The target was a phosphoribosylpyrophosphate synthetase from Bacteroidota, or possibly one domain of it, with the sequence: MTLNGYDTLVEASNDLRKRGFTARYELKGNKLENIETHKTYQPEDLQIVEYHRFEGKSNPADSAIIFALEMIGEEEKGTVIMNYSSEVNMDLFAFMDKVRIKPSVSD

The starting design was a 74-residue minibinder: SFSLEELKEMKRIALKILLDLVAYHSFPARLAAANEKNKVEKKRLEEKARILTIMINSVNGIIQYLKREIKRLQ

Here is the predicted structure of the unmutated complex.
């Protein structure tokens, strides 16, 4: 599921939380950190299950992508936000480029 | 040579291109590949995603050049 079915980043974040994606992640060094538990993850620990893009309507500097992530082999789920205001976080892009996308259909 | 204002405009254009490549091309191609059952088509989609990553890195290189030139002129 990759459709942008939300009008705003806040709407998407809220709905994803209600759907169980409650952890919040940020890049720390070369690892993704759960900001509440301080556990860190490598790209191979995670799968992207959804992503949603937002363009700043009145302020283009508010453009962002939110990724919904599942932990491979564990039940932890959460989100990470990639902002595109005046600079792209290329370290976060490089991390996310290595994260597998979960197939949405069965064989 | 380019003026400060020209460099700033080129950087804005390059950032928009980078965002489009990431959000509307790279990740959609990767999703399509992940869902593709036909092995030949899956490989084609994976190669498309690989090329898009190369394009993304190239546009970022242009952005870094522009940032240095803008800083030099300020």
């Amino acid at each position: 599921m990759t459709l942008n079915g939300y009008d705003t980043l806040v709407e998407a974040s809220n709905d994803l939380r209600k759907r169980g994606f409650t952890a919040r992640y940020e890049l720390k060094g070369n690892k993704l950190e759960n900001i509440e538990t301080h556990k860190t993850y490598q790209p191979e620990d995670l799968q992207i299950v959804e992503y949603h893009r937002f363009e700043g309507k009145s302020n283009p500097a508010d453009s962002a992508i939110i990724f919904a992530l599942e932990m491979i082999g564990e039940e932890e789920k959460g989100t990470v936000i990639m902002n595109y205001s005046s600079e792209v976080n290329m370290d976060l892009f490089a991390f996310m480029d290595k994260v597998r996308i979960k197939p949405s259909v069965s064989d | 040579s380019f003026s400060l204002e020209e460099l700033k405009e080129m950087k804005r254009i390059a950032l928009k291109i980078l965002l489009d490549l990431v959000a509307y091309h790279s990740f959609p191609a990767r999703l399509a590949a992940a869902n593709e059952k036909n092995k030949v088509e899956k490989k084609r989609l994976e190669e498309k995603a690989r090329i898009l990553t190369i394009m993304i890195n190239s546009v970022n290189g242009i952005i870094q050049y522009l940032k240095r030139e803008i800083k030099r002129l300020q």

The site combined target strands bearing Tyr51, Arg53, Ile65 and Phe67, a helix bearing Met90, Phe93 and Asp97, and loops containing Tyr84, Ile101 and Ser104. The binder's first helix made most of the contacts, while its second met the target's helix. All structures and binding effects described here were computed rather than measured, and may be mistaken. Each round made substitutions in the best design so far, termed the reference, and was judged against it.

## Round 1: F27Y+R30Q

For F27Y+R30Q, the predicted verdict was a severely impaired binder. Binder Phe27 had occupied a hydrophobic patch including target Tyr51, Phe67 and Phe93, where an added hydroxyl might be costly to bury. Binder Arg30 had formed a salt bridge with target Asp97 and hydrogen bonds to the backbone of Met96, Asp97 and Val99. The variant could not be placed reliably, and either substitution could have been responsible.

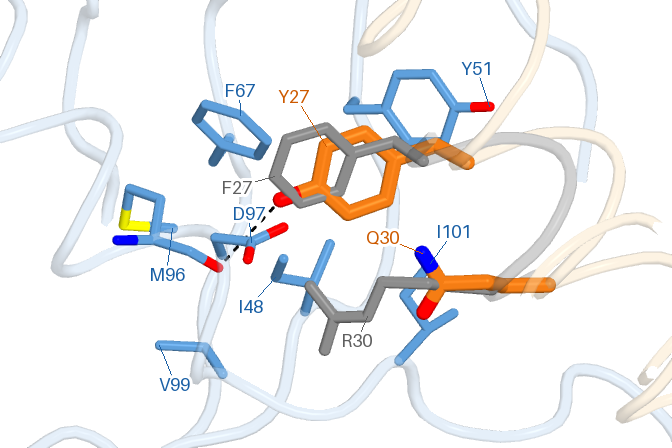
F27Y+R30Q near target Tyr51, Phe67 and Asp97, with old side chains in gray, new ones in orange and target residues in blue. The close-ups each come from a single predicted structure, whose polar contacts are dashed; the text goes by what most predictions agree on, which may be fewer bonds.

## Round 2: L18A+N35D

The L18A+N35D variant was predicted to bind more strongly, and it became the reference. Binder Leu18 had touched target Val88, whereas Ala18 lay against Met90. Binder Asp35 kept the asparagine's hydrogen bonds to target Ser104. Elsewhere, binder Lys11 gained a salt bridge with target Glu87, and binder Leu31 reached target Met1 and Tyr51, suggesting a resettling that could not be assigned to either substitution alone.

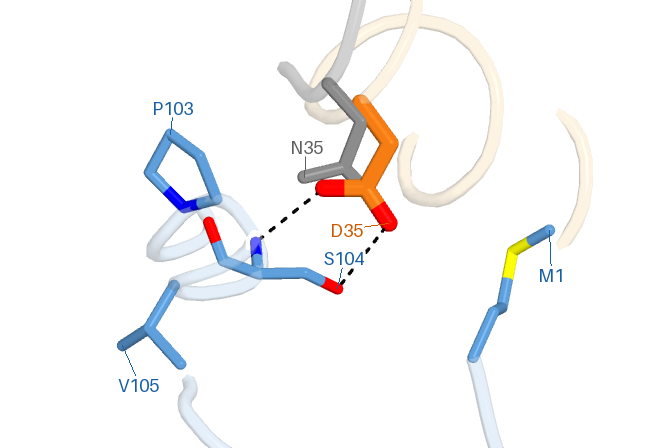
N35D beside target Pro103, Ser104 and Val105.

## Round 3: R30I+K67Y

The computed effect of R30I+K67Y on binding was strongly detrimental. No dependable binding mode emerged. Isoleucine could not supply the side-chain hydrogen bonds of binder Arg30, and tyrosine lacked the charge that had paired binder Lys67 with target Glu87.

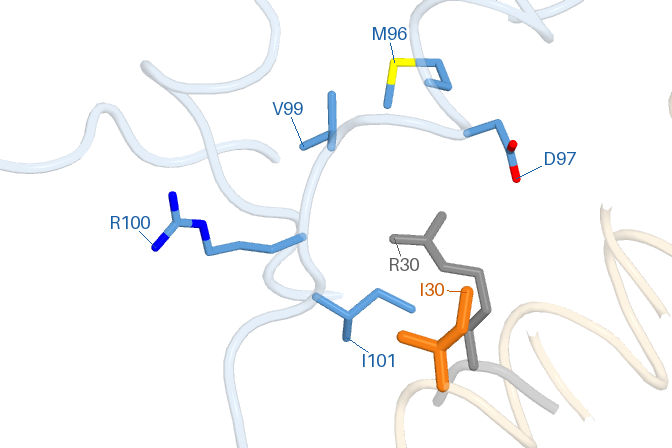
R30I beside target Met96, Asp97 and Val99.

## Round 4: D20N+D35N

In modelled binding, D20N+D35N made the design inferior to the reference. Binder Asp20 had hydrogen-bonded to target Tyr84, but Asn20 found no lasting partner. Binder Asn35 still bonded to target Ser104 and also engaged Pro103 and Val105, while binder Leu31 lost target Tyr51. Each substitution removed a negative charge, and their costs could not be separated.

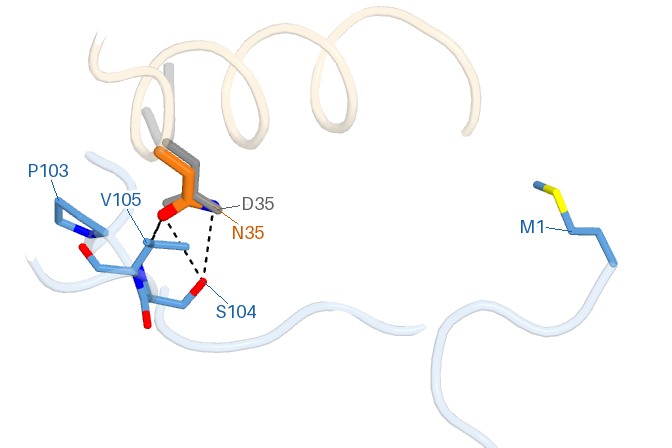
D35N beside target Pro103, Ser104 and Val105.

## Round 5: R30N+I63L

The finding for R30N+I63L was that predicted binding deteriorated sharply. The variant's placement was uncertain. Binder Ile63, which had rested on target Met90, changed conservatively, so the likelier cause was that a short, neutral asparagine could not reproduce the arginine's network around target Asp97.

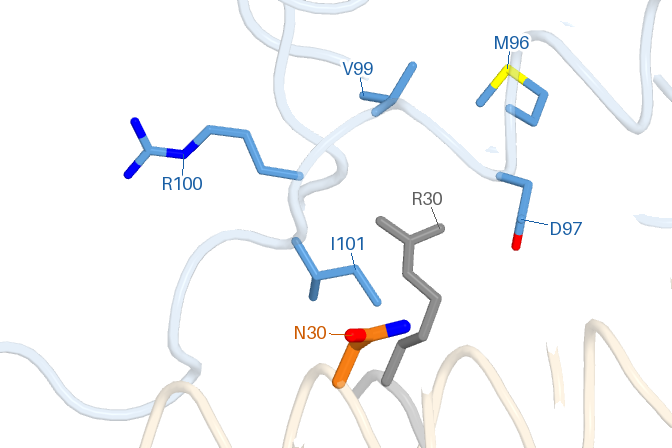
R30N with target Met96, Asp97 and Val99.

## Round 6: V22A+I56G

The V22A+I56G variant was judged an impaired binder in the prediction. Binder Val22 and Ile56 had both packed against target Phe93; Ala22 still did, but Gly56 did not. Binder Thr53 also lost its hydrogen bond to target Asp97, as did binder Arg30 to that residue's backbone. Glycine may have both uncovered the aromatic ring and loosened the second helix.

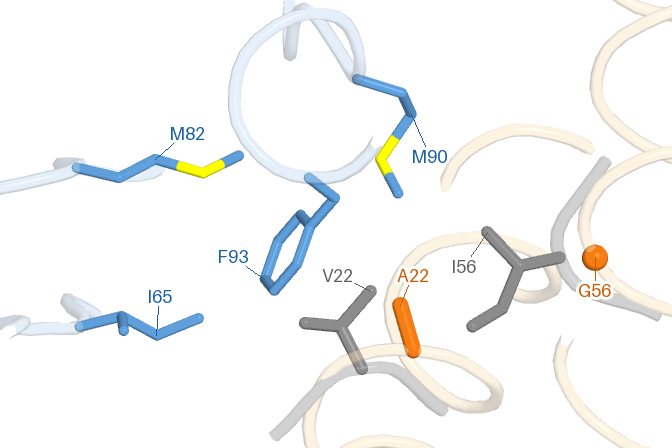
V22A+I56G near target Met90 and Phe93.

## Round 7: I56G+N60D

The I56G+N60D variant was computed to be a far weaker binder than the reference. Binder Ile56 and Asn60 had lain against target Phe93 and Met90, respectively, whereas their replacements only grazed Met90. Since I56G was shared with the previous round, the larger loss suggested that a carboxylate near this nonpolar surface was less tolerable than V22A.

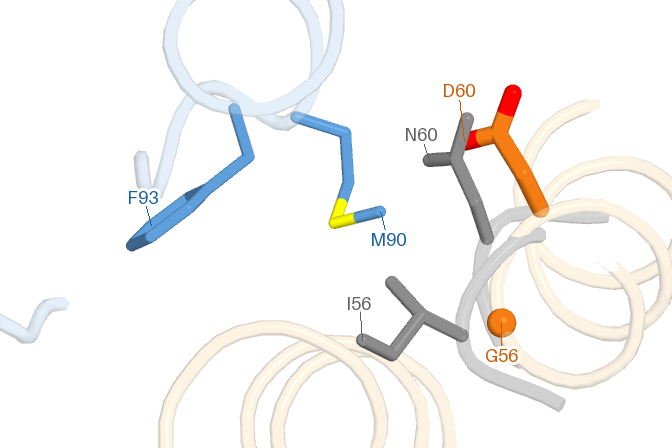
I56G+N60D near target Met90 and Phe93.

## Round 8: P28I+L31F

P28I+L31F had a highly unfavorable effect on predicted binding. Binder Pro28 had sat against target Tyr51, and binder Leu31 against target Met1, Tyr51 and Ile101. Enlarging both may have crowded the tyrosine, but the modelled complex was too uncertain to show this or to implicate either substitution.

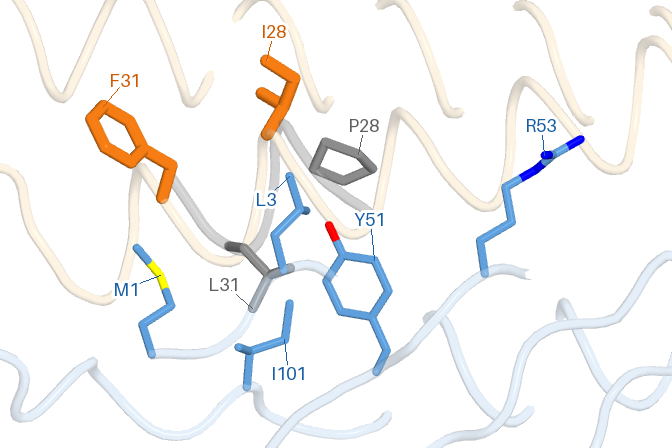
P28I+L31F around target Met1, Tyr51 and Ile101.

## Round 9: R30Q+D35G

In expected binding, R30Q+D35G left the design far below the reference. No reliable arrangement of the chains was found. Glutamine removed the charge facing target Asp97, and glycine removed the side chain that had bonded to target Ser104, so separate polar attachments were probably weakened together.

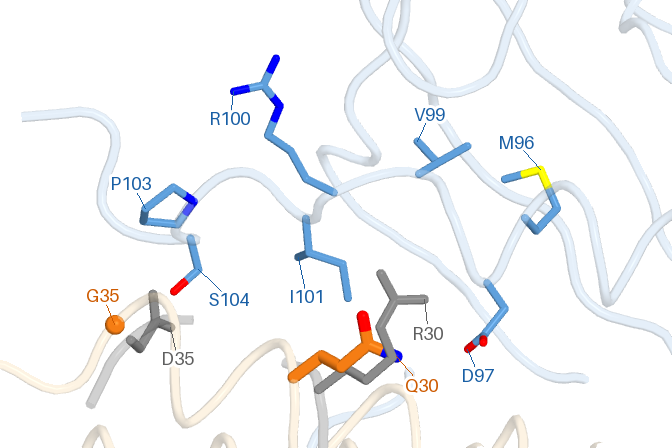
R30Q+D35G with target Asp97, Ile101 and Ser104.

## Round 10: D20L+R30F

With D20L+R30F, predicted binding fell steeply. Binder Asp20 had bonded to target Tyr84, and binder Arg30 to target Asp97 and the nearby backbone. The new contacts could not be established, but neither nonpolar side chain was capable of those hydrogen bonds.

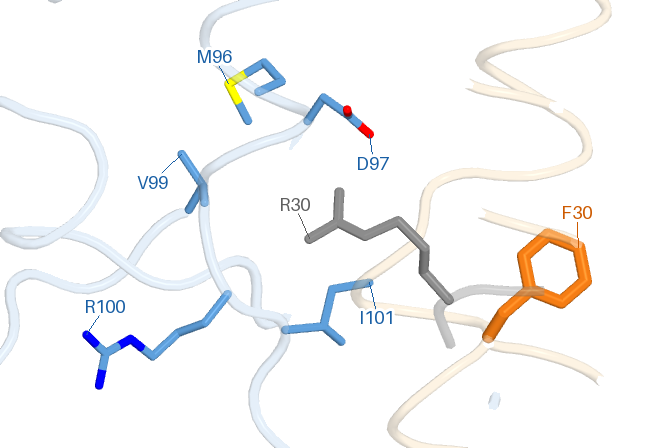
R30F, with the variant laid onto the earlier design's pose, near target Met96, Asp97 and Val99.

## Round 11: Y24E+R30H

The computed verdict on Y24E+R30H was an impaired binder. Binder His30 retained a hydrogen bond to target Asp97 and contact with Ile101, but lacked the arginine's salt bridge and backbone bonds. Binder Glu24 gave up the tyrosine's hydrogen bond to target Glu55 and, along with binder Asp20, gained a salt bridge with target Arg53. Histidine's partial mimicry, or these new ion pairs, may explain why the loss was milder than with other replacements of Arg30.

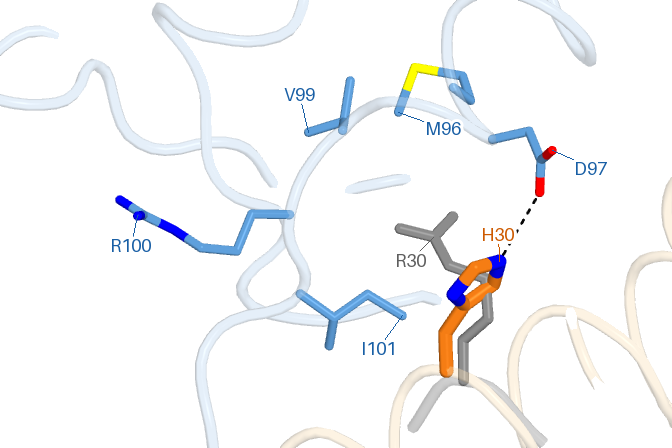
R30H beside target Asp97 and Ile101.

## Round 12: A32M+I56D

The A32M+I56D variant was predicted to bind much more weakly than the reference. Its position on the target was unresolved. Binder Ala32 had only brushed target Met1, so suspicion fell mainly on the charge introduced where binder Ile56 had covered target Phe93.

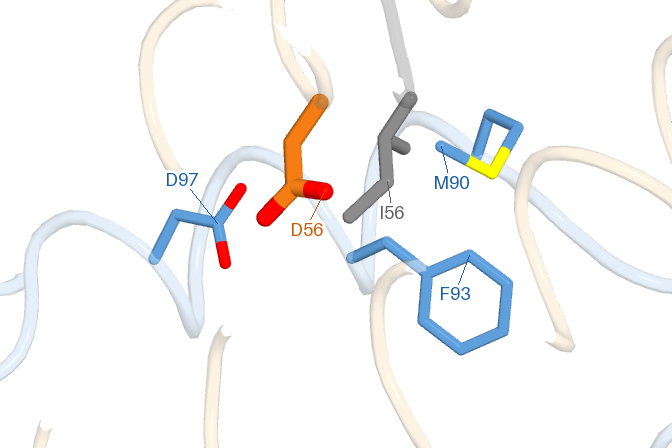
I56D near target Met90, Phe93 and Asp97.

## Round 13: L19N+A32I

The modelled effect of L19N+A32I on binding was about neutral, and the reference was retained. Binder Leu19 had contacted target Met82, Tyr84 and Asn89. Asn19 stayed against Tyr84 and hydrogen-bonded to its backbone, perhaps offsetting the lost packing. Binder Ile32 made no persistent contact, consistent with a peripheral position.

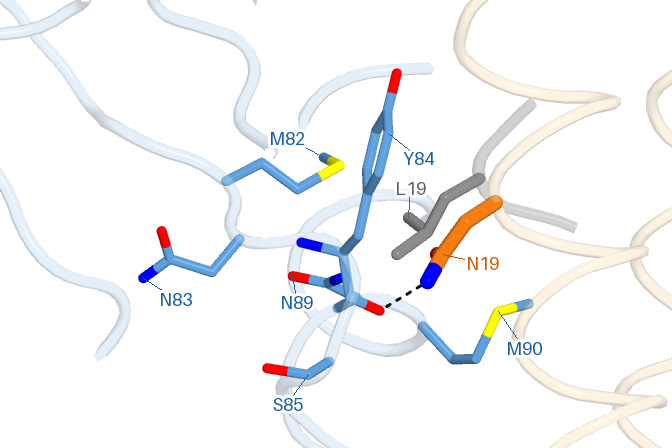
L19N beside target Met82, Tyr84 and Asn89.

## Round 14: L19M+A34K

As a partner for the target, the L19M+A34K variant was expected to be inferior to the reference. Binder Met19 kept the leucine's neighbors and added a backbone hydrogen bond to target Tyr84, while binder Lys34 kept target Ile101 and reached Pro103. These contacts did not explain the decline, although packing was lost between binder Leu31 and target Tyr51, and between binder Asp35 and target Ser104.

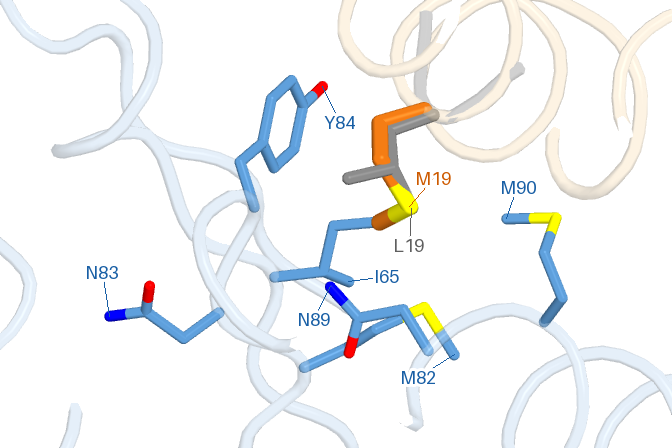
L19M with target Met82, Tyr84 and Asn89.

## Round 15: L15A+I56R

The result of L15A+I56R was a large deterioration in predicted binding. Binder Ala15 settled against target Tyr84, which the leucine had scarcely reached. Binder Arg56 stayed on target Phe93 and formed a salt bridge with Asp97, but binder Arg30 lost its own bridge to that aspartate, and binder Phe27 lost Phe93. The new arginine may therefore have competed with better-placed interactions.

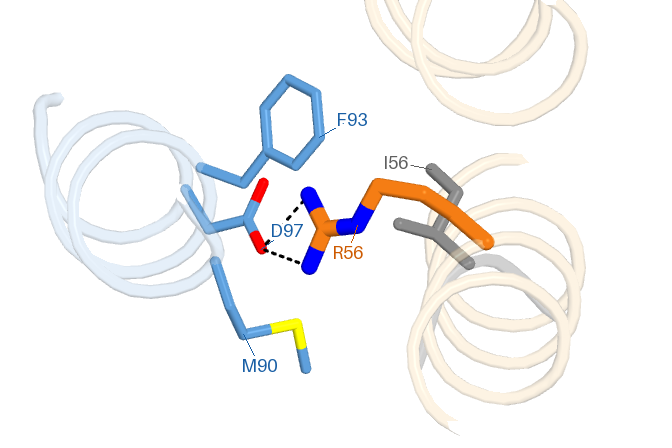
I56R near target Met90, Phe93 and Asp97.

## Round 16: L31F+K37R

For L31F+K37R, the predicted verdict was an improved binder, and both substitutions passed into the reference. Binder Phe31 kept the leucine's contacts with target Tyr51 and Ile101, exchanged Met1 for Thr2, and spread across Ile48, Val49 and Glu50. Binder residue 37 only skimmed the target's C-terminal end before and after, so the ring's broader coverage of the strand was the more plausible cause. In retrospect, the loss in round 8 probably involved P28I, alone or combined with Phe31.

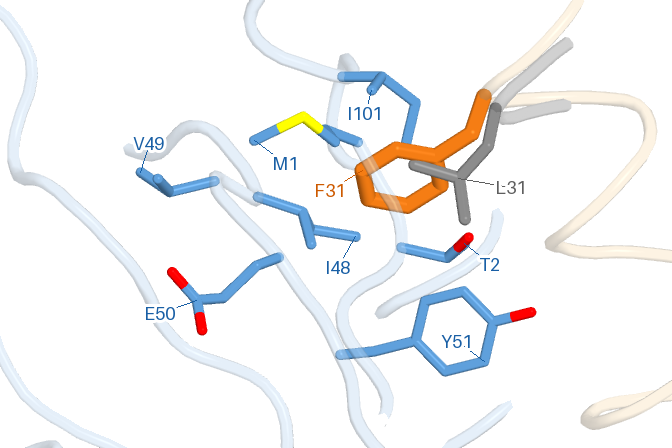
L31F against target Ile48, Val49, Glu50, Tyr51 and Ile101.

## Round 17: Y24E+F31W

The Y24E+F31W variant was modelled as a far weaker binder than the reference. Binder Glu24 again traded a hydrogen bond to target Glu55 for a salt bridge with Arg53, and binder Trp31 kept the phenylalanine's partners except target Thr2. Further away, binder Leu19 lost target Met82 and binder Val22 lost target Ile65. The larger ring may have shifted the helix, although Y24E could also have been responsible.

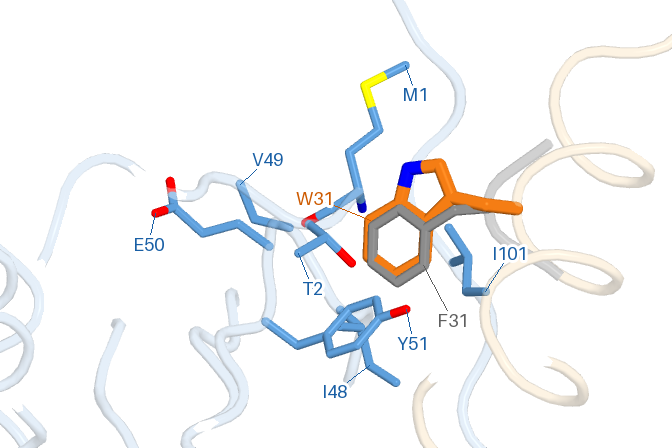
F31W with target Thr2, Ile48, Tyr51 and Ile101.

## Round 18: L19W+V22I

The predicted effect of L19W+V22I on binding was favorable, and the variant became the reference. Binder Trp19 preserved the leucine's contacts with target Ser63, Ile65, Met82 and Tyr84, and added Ala64 and Asn83. Binder Ile22 remained on target Phe93 while exchanging Ile65 for Met90, and the backbone of binder Ala23 gained a hydrogen bond to target Arg53. Fuller packing by the pair apparently outweighed losses that included the salt bridge from binder Lys11 to target Glu87.

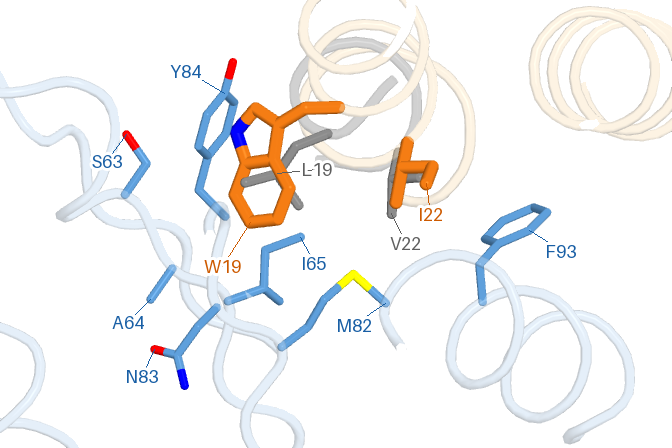
L19W+V22I among target Ile65, Met82, Tyr84 and Phe93.

## Round 19: A23P+F31L

In computed binding, A23P+F31L made the design inferior to the reference. Binder Leu31 kept target Tyr51 and Ile101 but gave up Ile48, Val49 and Glu50 for Met1 and Thr2. Binder Pro23 added contacts with target Tyr51 and Tyr84, yet binder Ala18 and Pro28 lost their packing. Reduced strand coverage and distortion of the helix by proline were both plausible causes.

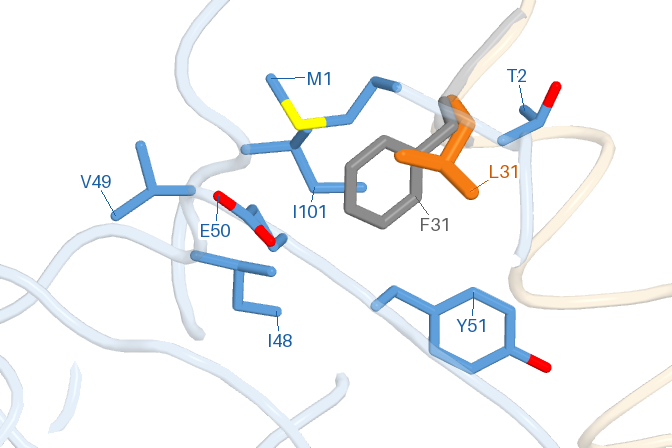
F31L beside target Met1, Ile48, Tyr51 and Ile101.

## The resulting design and the target's preferences

The best design came from round 18 and carried L18A+L19W+V22I+L31F+N35D+K37R. It was predicted to bind far better than the starting design, through a confidently modelled interface, and had the sequence: SFSLEELKEMKRIALKIAWDLIAYHSFPARFAAADERNKVEKKRLEEKARILTIMINSVNGIIQYLKREIKRLQ

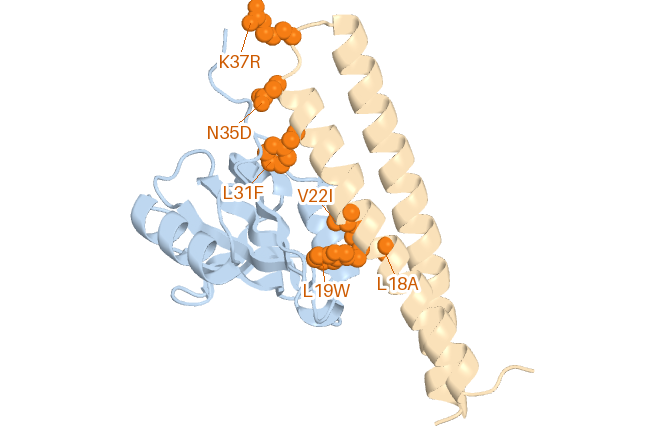
The final complex, with the target in pale blue, the binder in pale orange and side chains differing from the start as orange spheres.

The predictions most consistently favored arginine at binder position 30, where a long, positively charged side chain could engage both target Asp97 and the adjacent backbone. They also favored a nonpolar isoleucine at binder position 56, against target Phe93. Every variant altering either position fared worse, although each carried a second substitution.

Along the binder's first helix, the predictions favored broad hydrophobic coverage: Trp19 over target Ile65, Met82 and Tyr84, Ile22 against target Met90 and Phe93, Phe27 among the target's aromatic rings, and Phe31 across the target strand from Ile48 to Tyr51. The preferred design kept compact residues at binder positions 18, 23, 28 and 34, and hydrogen bonds from binder Tyr24, Asp35 and Thr53 to target Glu55, Ser104 and Asp97, respectively. These preferences rested on paired substitutions or on contacts alone.

The predictions disfavored variants with glycine or a charge at binder position 56, aspartate at 60, glutamate at 24, proline at 23, isoleucine at 28 or tryptophan at 31. New salt bridges did not rescue variants that disturbed existing contacts, and the favored designs extended nonpolar packing while leaving the network of binder Arg30 intact.